# Shaping a minibinder against a YchJ-like protein

The surface this binder covers is a stretch of β-sheet bearing aromatic side chains, bordered by loops and short helices that mix hydrophobic and charged residues. It belongs to the YchJ-like middle NTF2-like domain-containing protein from Psychromonas.

Target sequence: MTNTVATICPCKSGQDYQHCCDVFHSKQQKPASCAQLMRSRYSAFILQLGDYLLNTYHPDFRGELTIEQLSEKSLNWCNLQIIDTESLPETGFVEFKAWYFNKGQLSCHHERSNFVKDHDQWLYCDGTFYPEEKSGKIARNDPCPCASGKKFKKCCALNNKN

The binder has 69 residues, arranged as two helices joined by a loop.

Starting binder sequence: NKKKEKKKFEKFIKALDKAFEEFLKALRKEFGKISDDPAILWHLEMEAIHAYGRLRRSLKREKRKLYDN

This is the structural model for those sequences.
Amino acid sequence: MTNTVATICPCKSGQDYQHCCDVFHSKQQKPASCAQLMRSRYSAFILQLGDYLLNTYHPDFRGELTIEQLSEKSLNWCNLQIIDTESLPETGFVEFKAWYFNKGQLSCHHERSNFVKDHDQWLYCDGTFYPEEKSGKIARNDPCPCASGKKFKKCCALNNKN
Amino acid sequence: NKKKEKKKFEKFIKALDKAFEEFLKALRKEFGKISDDPAILWHLEMEAIHAYGRLRRSLKREKRKLYDN
């Protein structure tokens, strides 16, 4: 038996972790775009890799956050959707929706994040959080944002019942 | 002189960083008295971190008005 602790990458690329975000987390490669950095940080939050999160966070923005704080369990993330992104030579942004379960109900963290490239390394700077009313409605016949493979009406929409 | 003034400013920033760390601890503690919702707490902490970051960067810009020629 080959036990792989992280078989499918949490970033939802569909690739094995070892061939996806692990190349960045293990410092074999640097992300080539701010979108690639953002996906690698998303999986780092799930895997609680506080040192990776600290080292990819711009020092002028992260304040006194510690590896221990960044390693704390965050939300129960279940899916990631990049809405829009642009990587210019030294600056970039990623607008994304990160979906999570809170008390059994599907919820959305919608952020537009800013990045800079400093000394050939992309760094997260900050982000603007969109309120839920600006994130739009989930269409009942669309694939469920939780990435179950089911339509929303047959998946997470059912959890809104009493 | 400038080196002494730079050291004073660094000490000022460190004091604020420490106070902000204590603020986050208090936020988590006091919010826990009114709710166990981890998503609300997480978002409050993230908003606070971003807001403090903006203040901290603004203070560094104002440093030039106080100490730099």

Each trial mutates the binder and compares the variant with the current lead, which at first is the starting design. All structures and effects described here are computed predictions, and none has been checked in the laboratory.

## Trial 1: Lys60Asn

Lys60, on the binder's second helix, forms a salt bridge with target Asp60. What happens when a neutral asparagine takes its place?

The mutation is expected to reduce affinity. Asn60 still hydrogen-bonds to Asp60, but the charge pairing is gone. Binder Arg57 also loses its salt bridge to target Asp126, and binder Ala39 its contact with target Asn102. Weaker attraction to this acidic patch is a likely cause.

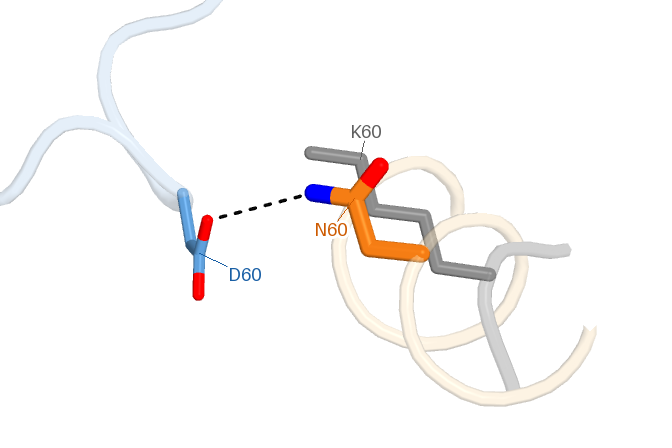
Lys60Asn beside target Asp60, with the old side chain in gray, the new one in orange and the target in blue. Here and below, any dashes link polar atoms that lie close in one sampled model; the text counts only contacts that most of the models share.

## Trial 2: Trp42Ser, His43Tyr and Arg57His

On the second helix, Trp42 rests against target Ser74, Leu75, Trp77 and His109. His43 touches target Tyr100 and hydrogen-bonds to His109, while Arg57 meets target Asp60, Phe61 and Asp126. How does replacing all three play out?

Together the mutations are expected to reduce affinity sharply, and no reliable binding arrangement emerges. Losing the broad tryptophan ring may contribute, though its share cannot be separated here.

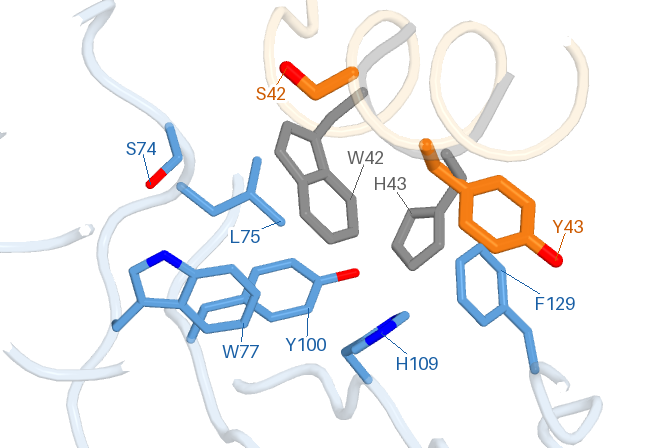
His43Tyr and Trp42Ser overlaid on the earlier pose, near target Leu75, Trp77, Tyr100 and His109.

## Trial 3: Asp37Leu

Asp37, in the binder's loop, hydrogen-bonds to target Asn102 and lies against Lys103. Can leucine, similar in shape but nonpolar, serve here?

This single change is expected to reduce affinity greatly, leaving the binder's placement uncertain. Leucine cannot accept a side-chain hydrogen bond or complement a nearby lysine, which probably makes it a poor match for this polar edge.

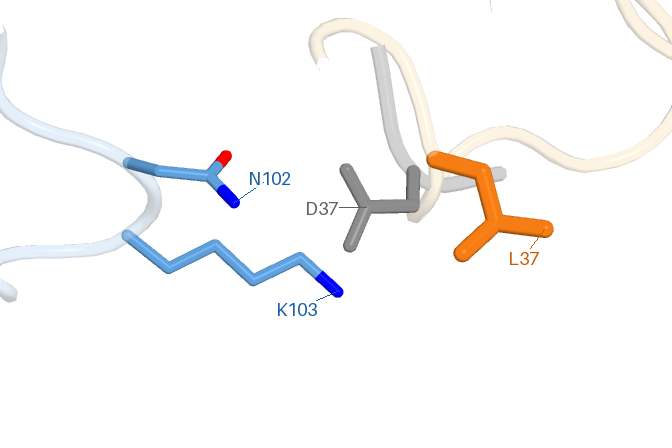
Asp37Leu with target Asn102 and Lys103.

## Trial 4: Ala39Thr, Trp42Asp and Arg57Asn

Ala39, early in the second helix, sits against target Tyr100 and Asn102. Trp42 covers the patch around target Trp77, and Arg57 pairs with target Asp126. What do three small polar replacements bring?

They are expected to reduce affinity substantially, and the complex cannot be modelled with confidence. A carboxylate facing a largely hydrophobic patch is one plausible cause among the three changes.

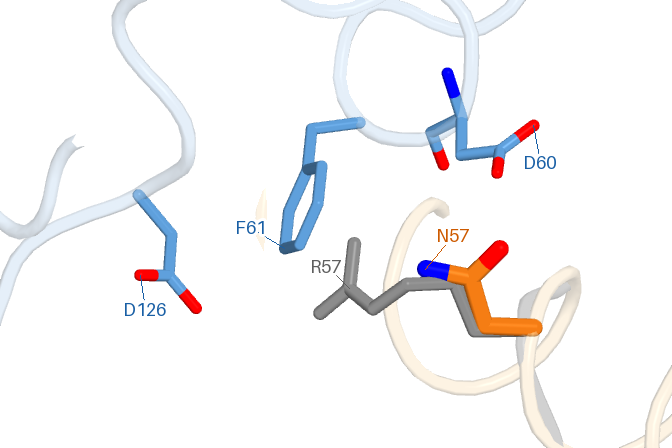
Arg57Asn superimposed on the earlier pose, with target Asp60, Phe61 and Asp126.

## Trial 5: Gly53Leu

Gly53, in the second helix, only grazes target Asp60 and Phe61. What follows from giving it a leucine side chain?

Leucine is expected to reduce affinity by a wide margin, with no dependable pose. The helix may pass too close to the target here to accommodate a bulky group.

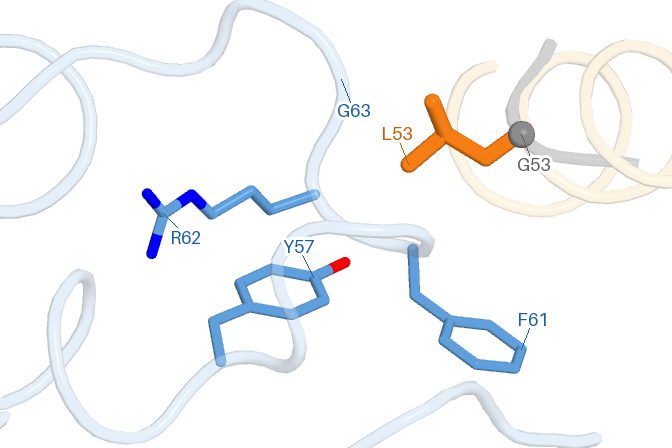
Gly53Leu among target Tyr57, Phe61, Arg62 and Gly63.

## Trial 6: Asp37Ser, His50Phe and Arg57Asp

His50, midway along the second helix, hydrogen-bonds to target Tyr124 and the Gly127 backbone, and touches Asp126 and Phe129. Asp37 bonds to target Asn102, and Arg57 pairs with target Asp126. How does the binder respond when these polar contacts are altered together?

The combination is expected to reduce affinity severely, and its contacts cannot be assigned. Repulsion between the new Asp57 and target Asp126 could contribute, as could lost hydrogen bonds.

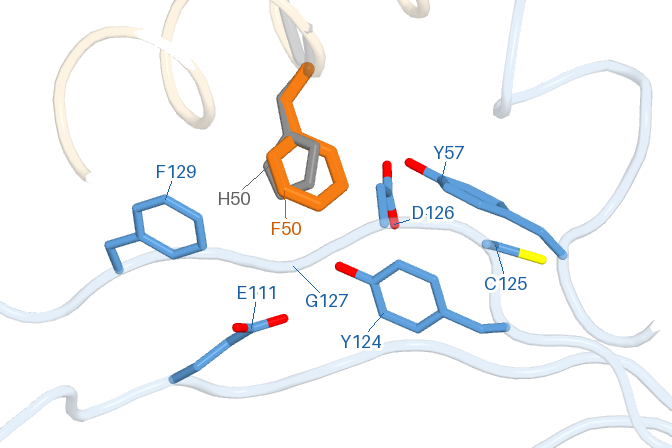
His50Phe placed on the earlier pose, near target Tyr124, Asp126, Gly127 and Phe129.

## Trial 7: Asp17His, Asp36Arg and Glu47Ile

Asp17, on the first helix, touches the similarly charged target Glu64. Loop residue Asp36 forms a salt bridge with target Lys103, and Glu47, on the second helix, leans on target Phe129. What comes of exchanging these three acids?

The exchange is expected to reduce affinity strongly, and the docking becomes uncertain. Placing arginine near Lys103 might outweigh any relief at Glu64, but no mutation is tested alone.

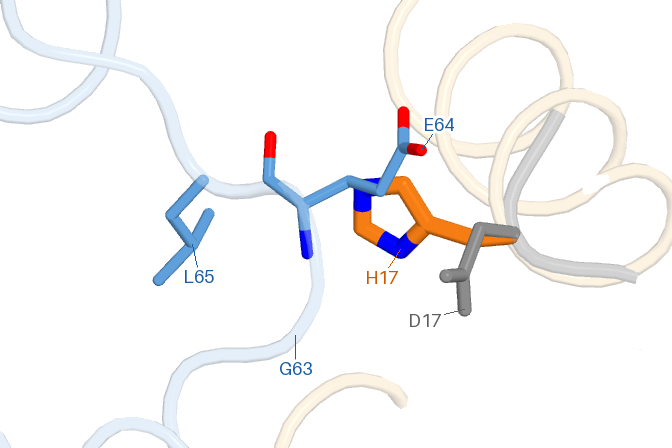
Asp17His overlaid on the earlier pose, beside target Gly63, Glu64 and Leu65.

## Trial 8: Arg57Tyr

Arg57 lies along target Asp60 and Phe61 while forming its salt bridge to Asp126. How does an uncharged aromatic ring compare?

Tyrosine is expected to enhance affinity greatly, and this variant becomes the current lead. The ring contacts target His58 as well as Asp60 and Phe61. Binder Arg54 takes over the salt bridge to Asp126, and binder Arg56 gains a hydrogen bond to the backbone of target Pro59. The design seems to gain aromatic packing without giving up the charge pair.

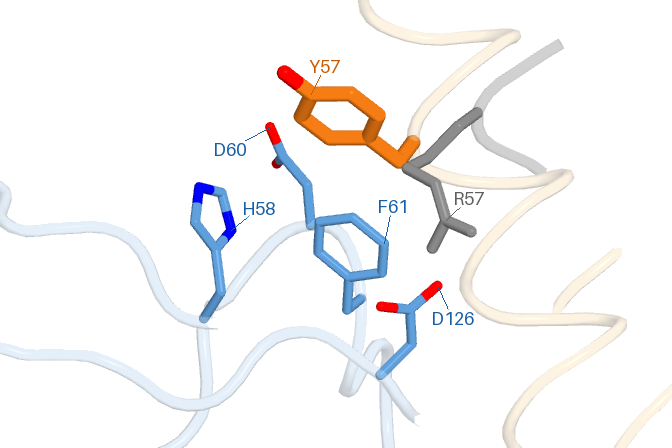
Arg57Tyr with target His58, Asp60, Phe61 and Asp126.

## Trial 9: Trp42His

In the current lead, Trp42 spans target Ser74, Leu75, Trp77 and His109. Does a smaller aromatic ring suit this patch?

Histidine is expected to reduce affinity markedly. It reaches only Leu75, suggesting that the patch needs tryptophan's large surface. Farther away, binder Arg56 trades its hydrogen bond to the target Asp60 backbone for a salt bridge with Glu64.

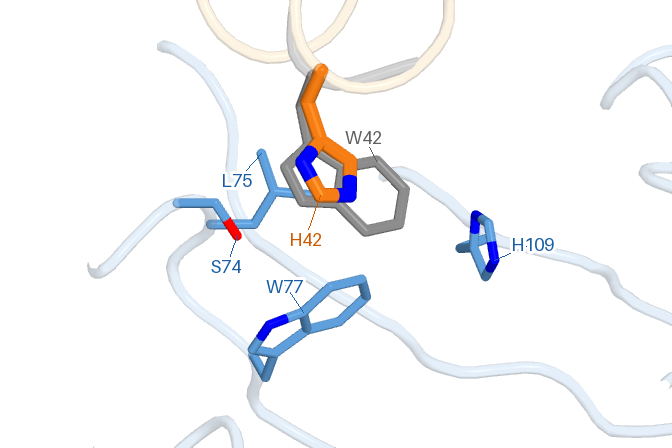
Trp42His facing target Ser74, Leu75, Trp77 and His109.

## Trial 10: Arg56Lys

Arg56, on the second helix, hydrogen-bonds to the backbone of target Pro59 and Asp60 and rests on Gly63. What changes with lysine, which carries the same charge?

The swap is expected to reduce affinity considerably. Lys56 merely brushes Asp60 and Gly63, and binder Tyr57 loses contact with target His58. Arginine's branched guanidinium group probably engages the backbone in a way that lysine's amine cannot.

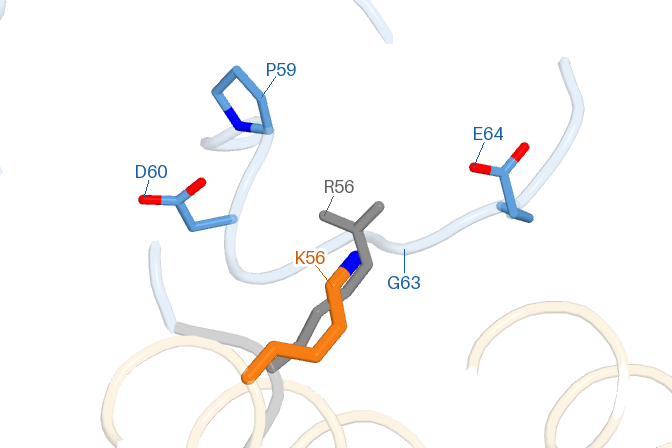
Arg56Lys near target Pro59, Asp60, Gly63 and Glu64.

## Trial 11: Ile49Asp

Ile49, on the second helix, nestles against target Leu65. How does aspartate fare here?

It is expected to reduce affinity steeply. Asp49 hardly reaches Leu65, so the likely costs are a lost hydrophobic contact and a charge in nonpolar surroundings.

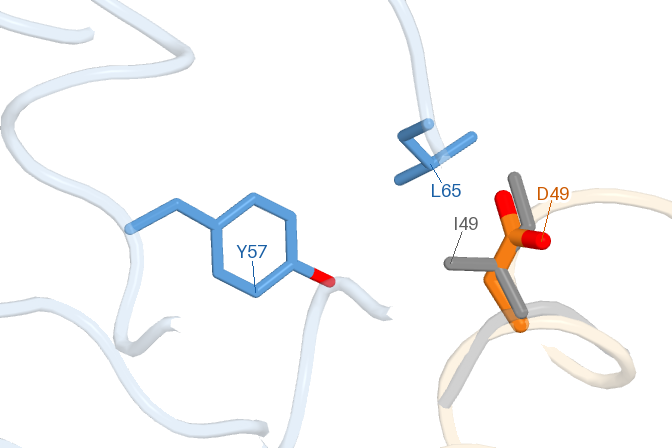
Ile49Asp with target Tyr57 and Leu65.

## Trial 12: Asp17Glu, His50Phe and Gly53Tyr

Asp17 sits by target Glu64, His50 bonds to target Tyr124 and Gly127, and Gly53 skims target Asp60 and Phe61. What if all three residues grow larger?

This set is expected to reduce affinity heavily, and yields no trustworthy pose. Crowding at binder position 53 would agree with trial 5, although phenylalanine also lacks histidine's hydrogen-bonding groups.

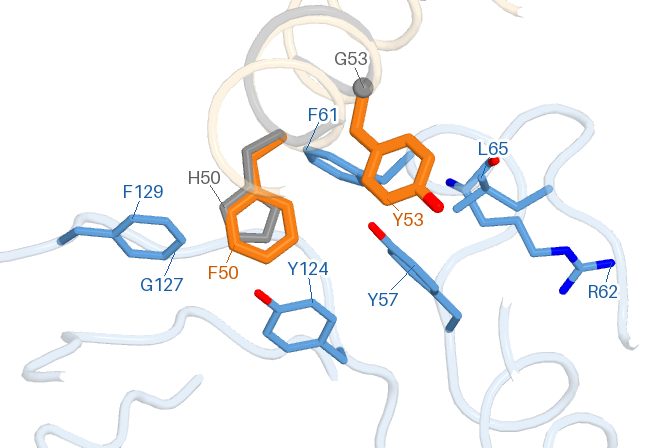
His50Phe and Gly53Tyr superimposed on the earlier pose, near target Phe61, Leu65, Tyr124 and Phe129.

## Trial 13: Pro38Thr

Pro38, at the start of the second helix, makes glancing contact with target Leu75 and Asn102. Does a switch to threonine matter?

Affinity is expected to stay about the same, so the current lead keeps proline. Thr38 just brushes Leu75, and the position appears peripheral to the interface.

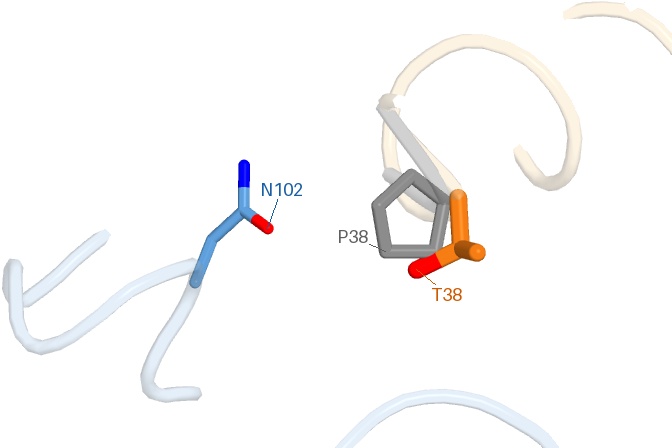
Pro38Thr beside target Asn102.

## Trial 14: Pro38Tyr, Gly53Tyr and Tyr57His

Pro38 and Gly53 have little contact with the target, whereas binder Tyr57 lies against target His58, Asp60 and Phe61. What results from adding two tyrosines and exchanging another for histidine?

These mutations are expected to reduce affinity drastically, with the binding geometry unresolved. Bulk at position 53 is again a suspect, though either other change could add to the loss.

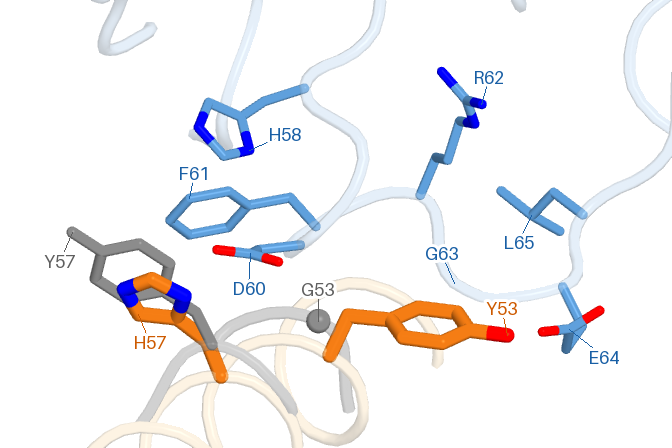
Gly53Tyr and Tyr57His near target His58, Asp60, Phe61 and Leu65.

## Trial 15: Glu21Met

Glu21, on the first helix, has no lasting contact with the target. Does methionine make a difference there?

Methionine is expected to enhance affinity, and it joins Tyr57 in the current lead. Met21 settles against target Glu64. Its flexible, nonpolar chain probably adds packing while removing a negative charge near an acidic loop.

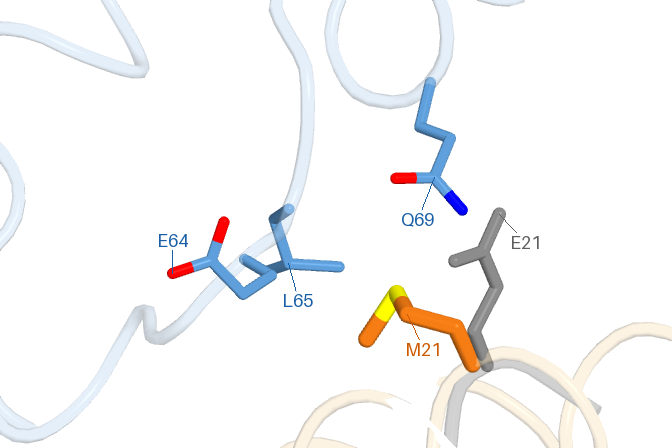
Glu21Met with target Glu64, Leu65 and Gln69.

## Trial 16: Glu47Met, His50Asn and Lys65Arg

Glu47 and His50 both touch target Phe129, and His50 also contacts target Asp126 and bonds to Tyr124 and Gly127. Lys65, late in the second helix, has no regular partner. How do these three replacements affect binding?

As a group they are expected to enhance affinity, and all are carried forward. Met47 and Asn50 both rest on Phe129. Asn50 keeps the Gly127 backbone bond but gives up Tyr124 and Asp126, while Arg65 remains unengaged. Methionine may suit the aromatic ring better than glutamate does, but the gain cannot be assigned to one mutation.

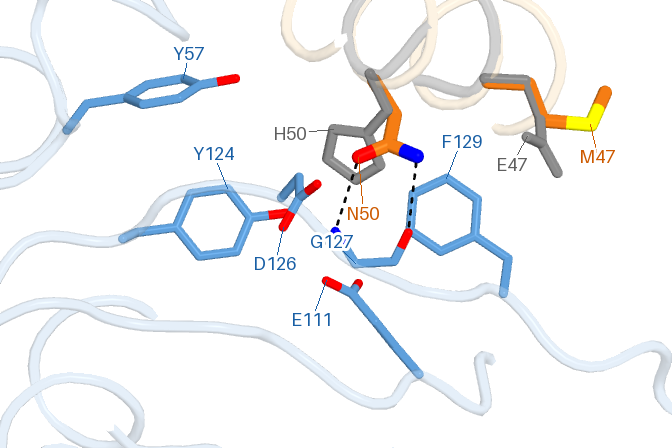
His50Asn and Glu47Met near target Tyr124, Asp126, Gly127 and Phe129.

## Trial 17: Asp37Leu, Ile49Met and Tyr57Arg

Asp37 now forms a salt bridge with target Lys103 besides bonding to Asn102. Ile49 touches target Leu65, and binder Tyr57 meets target His58 and Phe61. What is the effect of changing these widely spaced sites?

The changes are expected to reduce affinity sharply, leaving no clear pose. This fits trials 3 and 8, which favor aspartate over leucine at 37 and tyrosine over arginine at 57. The effect of Ile49Met remains unknown.

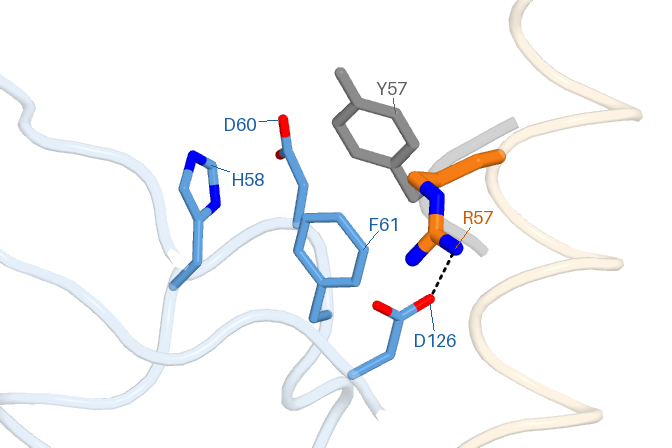
Tyr57Arg with target His58, Asp60, Phe61 and Asp126.

## Trial 18: Met46Leu

Met46, on the second helix, lies against target Phe129. How does branched leucine compare?

The mutation is expected to leave affinity essentially unchanged, and methionine stays. Leu46 also contacts Phe129, suggesting that either hydrophobic side chain can fill the role.

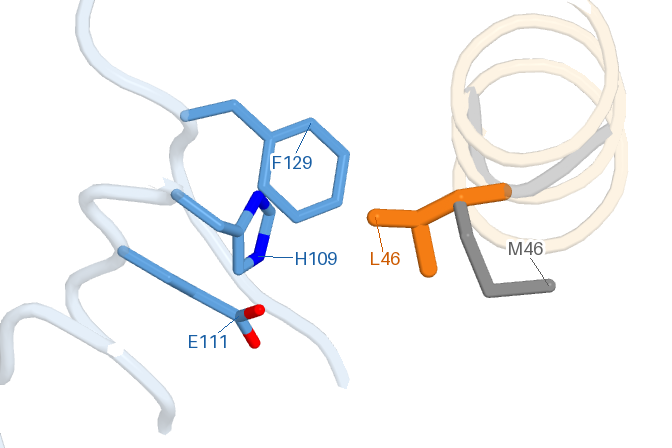
Met46Leu near target His109, Glu111 and Phe129.

## Trial 19: Ala39Arg, Met47Leu and Asn50His

Ala39 touches target Tyr100 and Asn102. Met47 and Asn50 contact target Phe129, with Asn50 also bonding to the target Gly127 backbone. What happens when histidine returns alongside arginine and leucine?

The three are expected to reduce affinity greatly. Arg39 keeps alanine's contacts and adds a salt bridge to target Glu132, while His50 bonds to target Tyr124 instead of Gly127. Leu47 scarcely reaches Phe129, and binder Asp37 loses its hydrogen bond to Asn102. The lost contacts seem to outweigh the new ones, though no single cause is isolated.

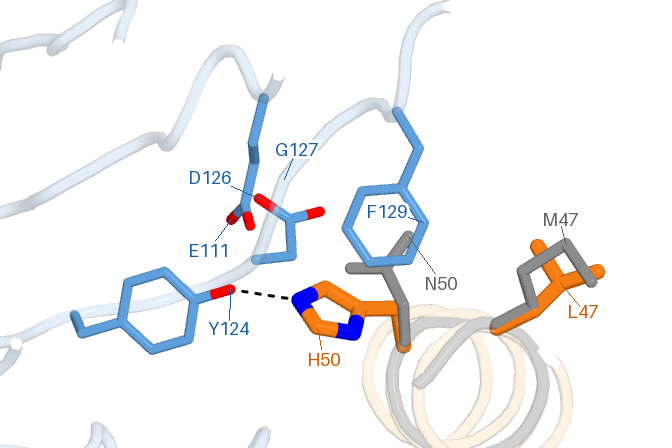
Asn50His and Met47Leu near target Tyr124, Asp126, Gly127 and Phe129.

## What this target wants from a binder

The best design overall comes from trial 16 and carries Glu21Met, Glu47Met, His50Asn, Arg57Tyr and Lys65Arg. Together these are expected to enhance affinity greatly over the start, and the interface is modelled with confidence.

Final binder sequence: NKKKEKKKFEKFIKALDKAFMEFLKALRKEFGKISDDPAILWHLEMMAINAYGRLRYSLKREKRRLYDN

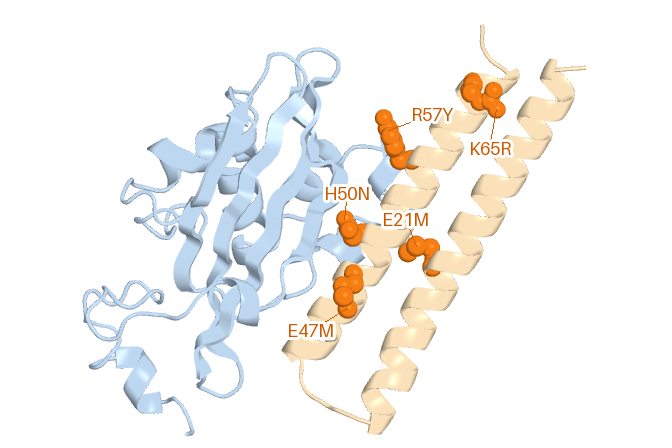
The final complex, with the target in pale blue, the binder in pale orange and side chains that differ from the start as orange spheres.

The predictions favor an interface carried mainly by the binder's second helix, with large aromatic residues at two sites: tryptophan at 42 for the patch around target Leu75 and Trp77, and tyrosine at 57 for target His58 and Phe61. Hydrophobic side chains suit the surface between them, with binder Ile49 and first-helix Met21 against target Leu65, and methionine or leucine at 46 against target Phe129. Binder Met47 and Asn50 also meet Phe129, though they are supported only as part of a group.

The favored polar contacts are specific: aspartate at binder position 37 for target Asn102 and Lys103, arginine at 56 for the backbone of target Pro59 and Asp60, and lysine at 60 beside target Asp60. In the final model, binder Arg54 and Arg64 supply salt bridges to target Asp126 and Asp60, respectively.

On the binder, the predictions argue against adding bulk at Gly53, shrinking Trp42, placing an acid at 49, making position 37 nonpolar, or treating lysine as a stand-in for Arg56.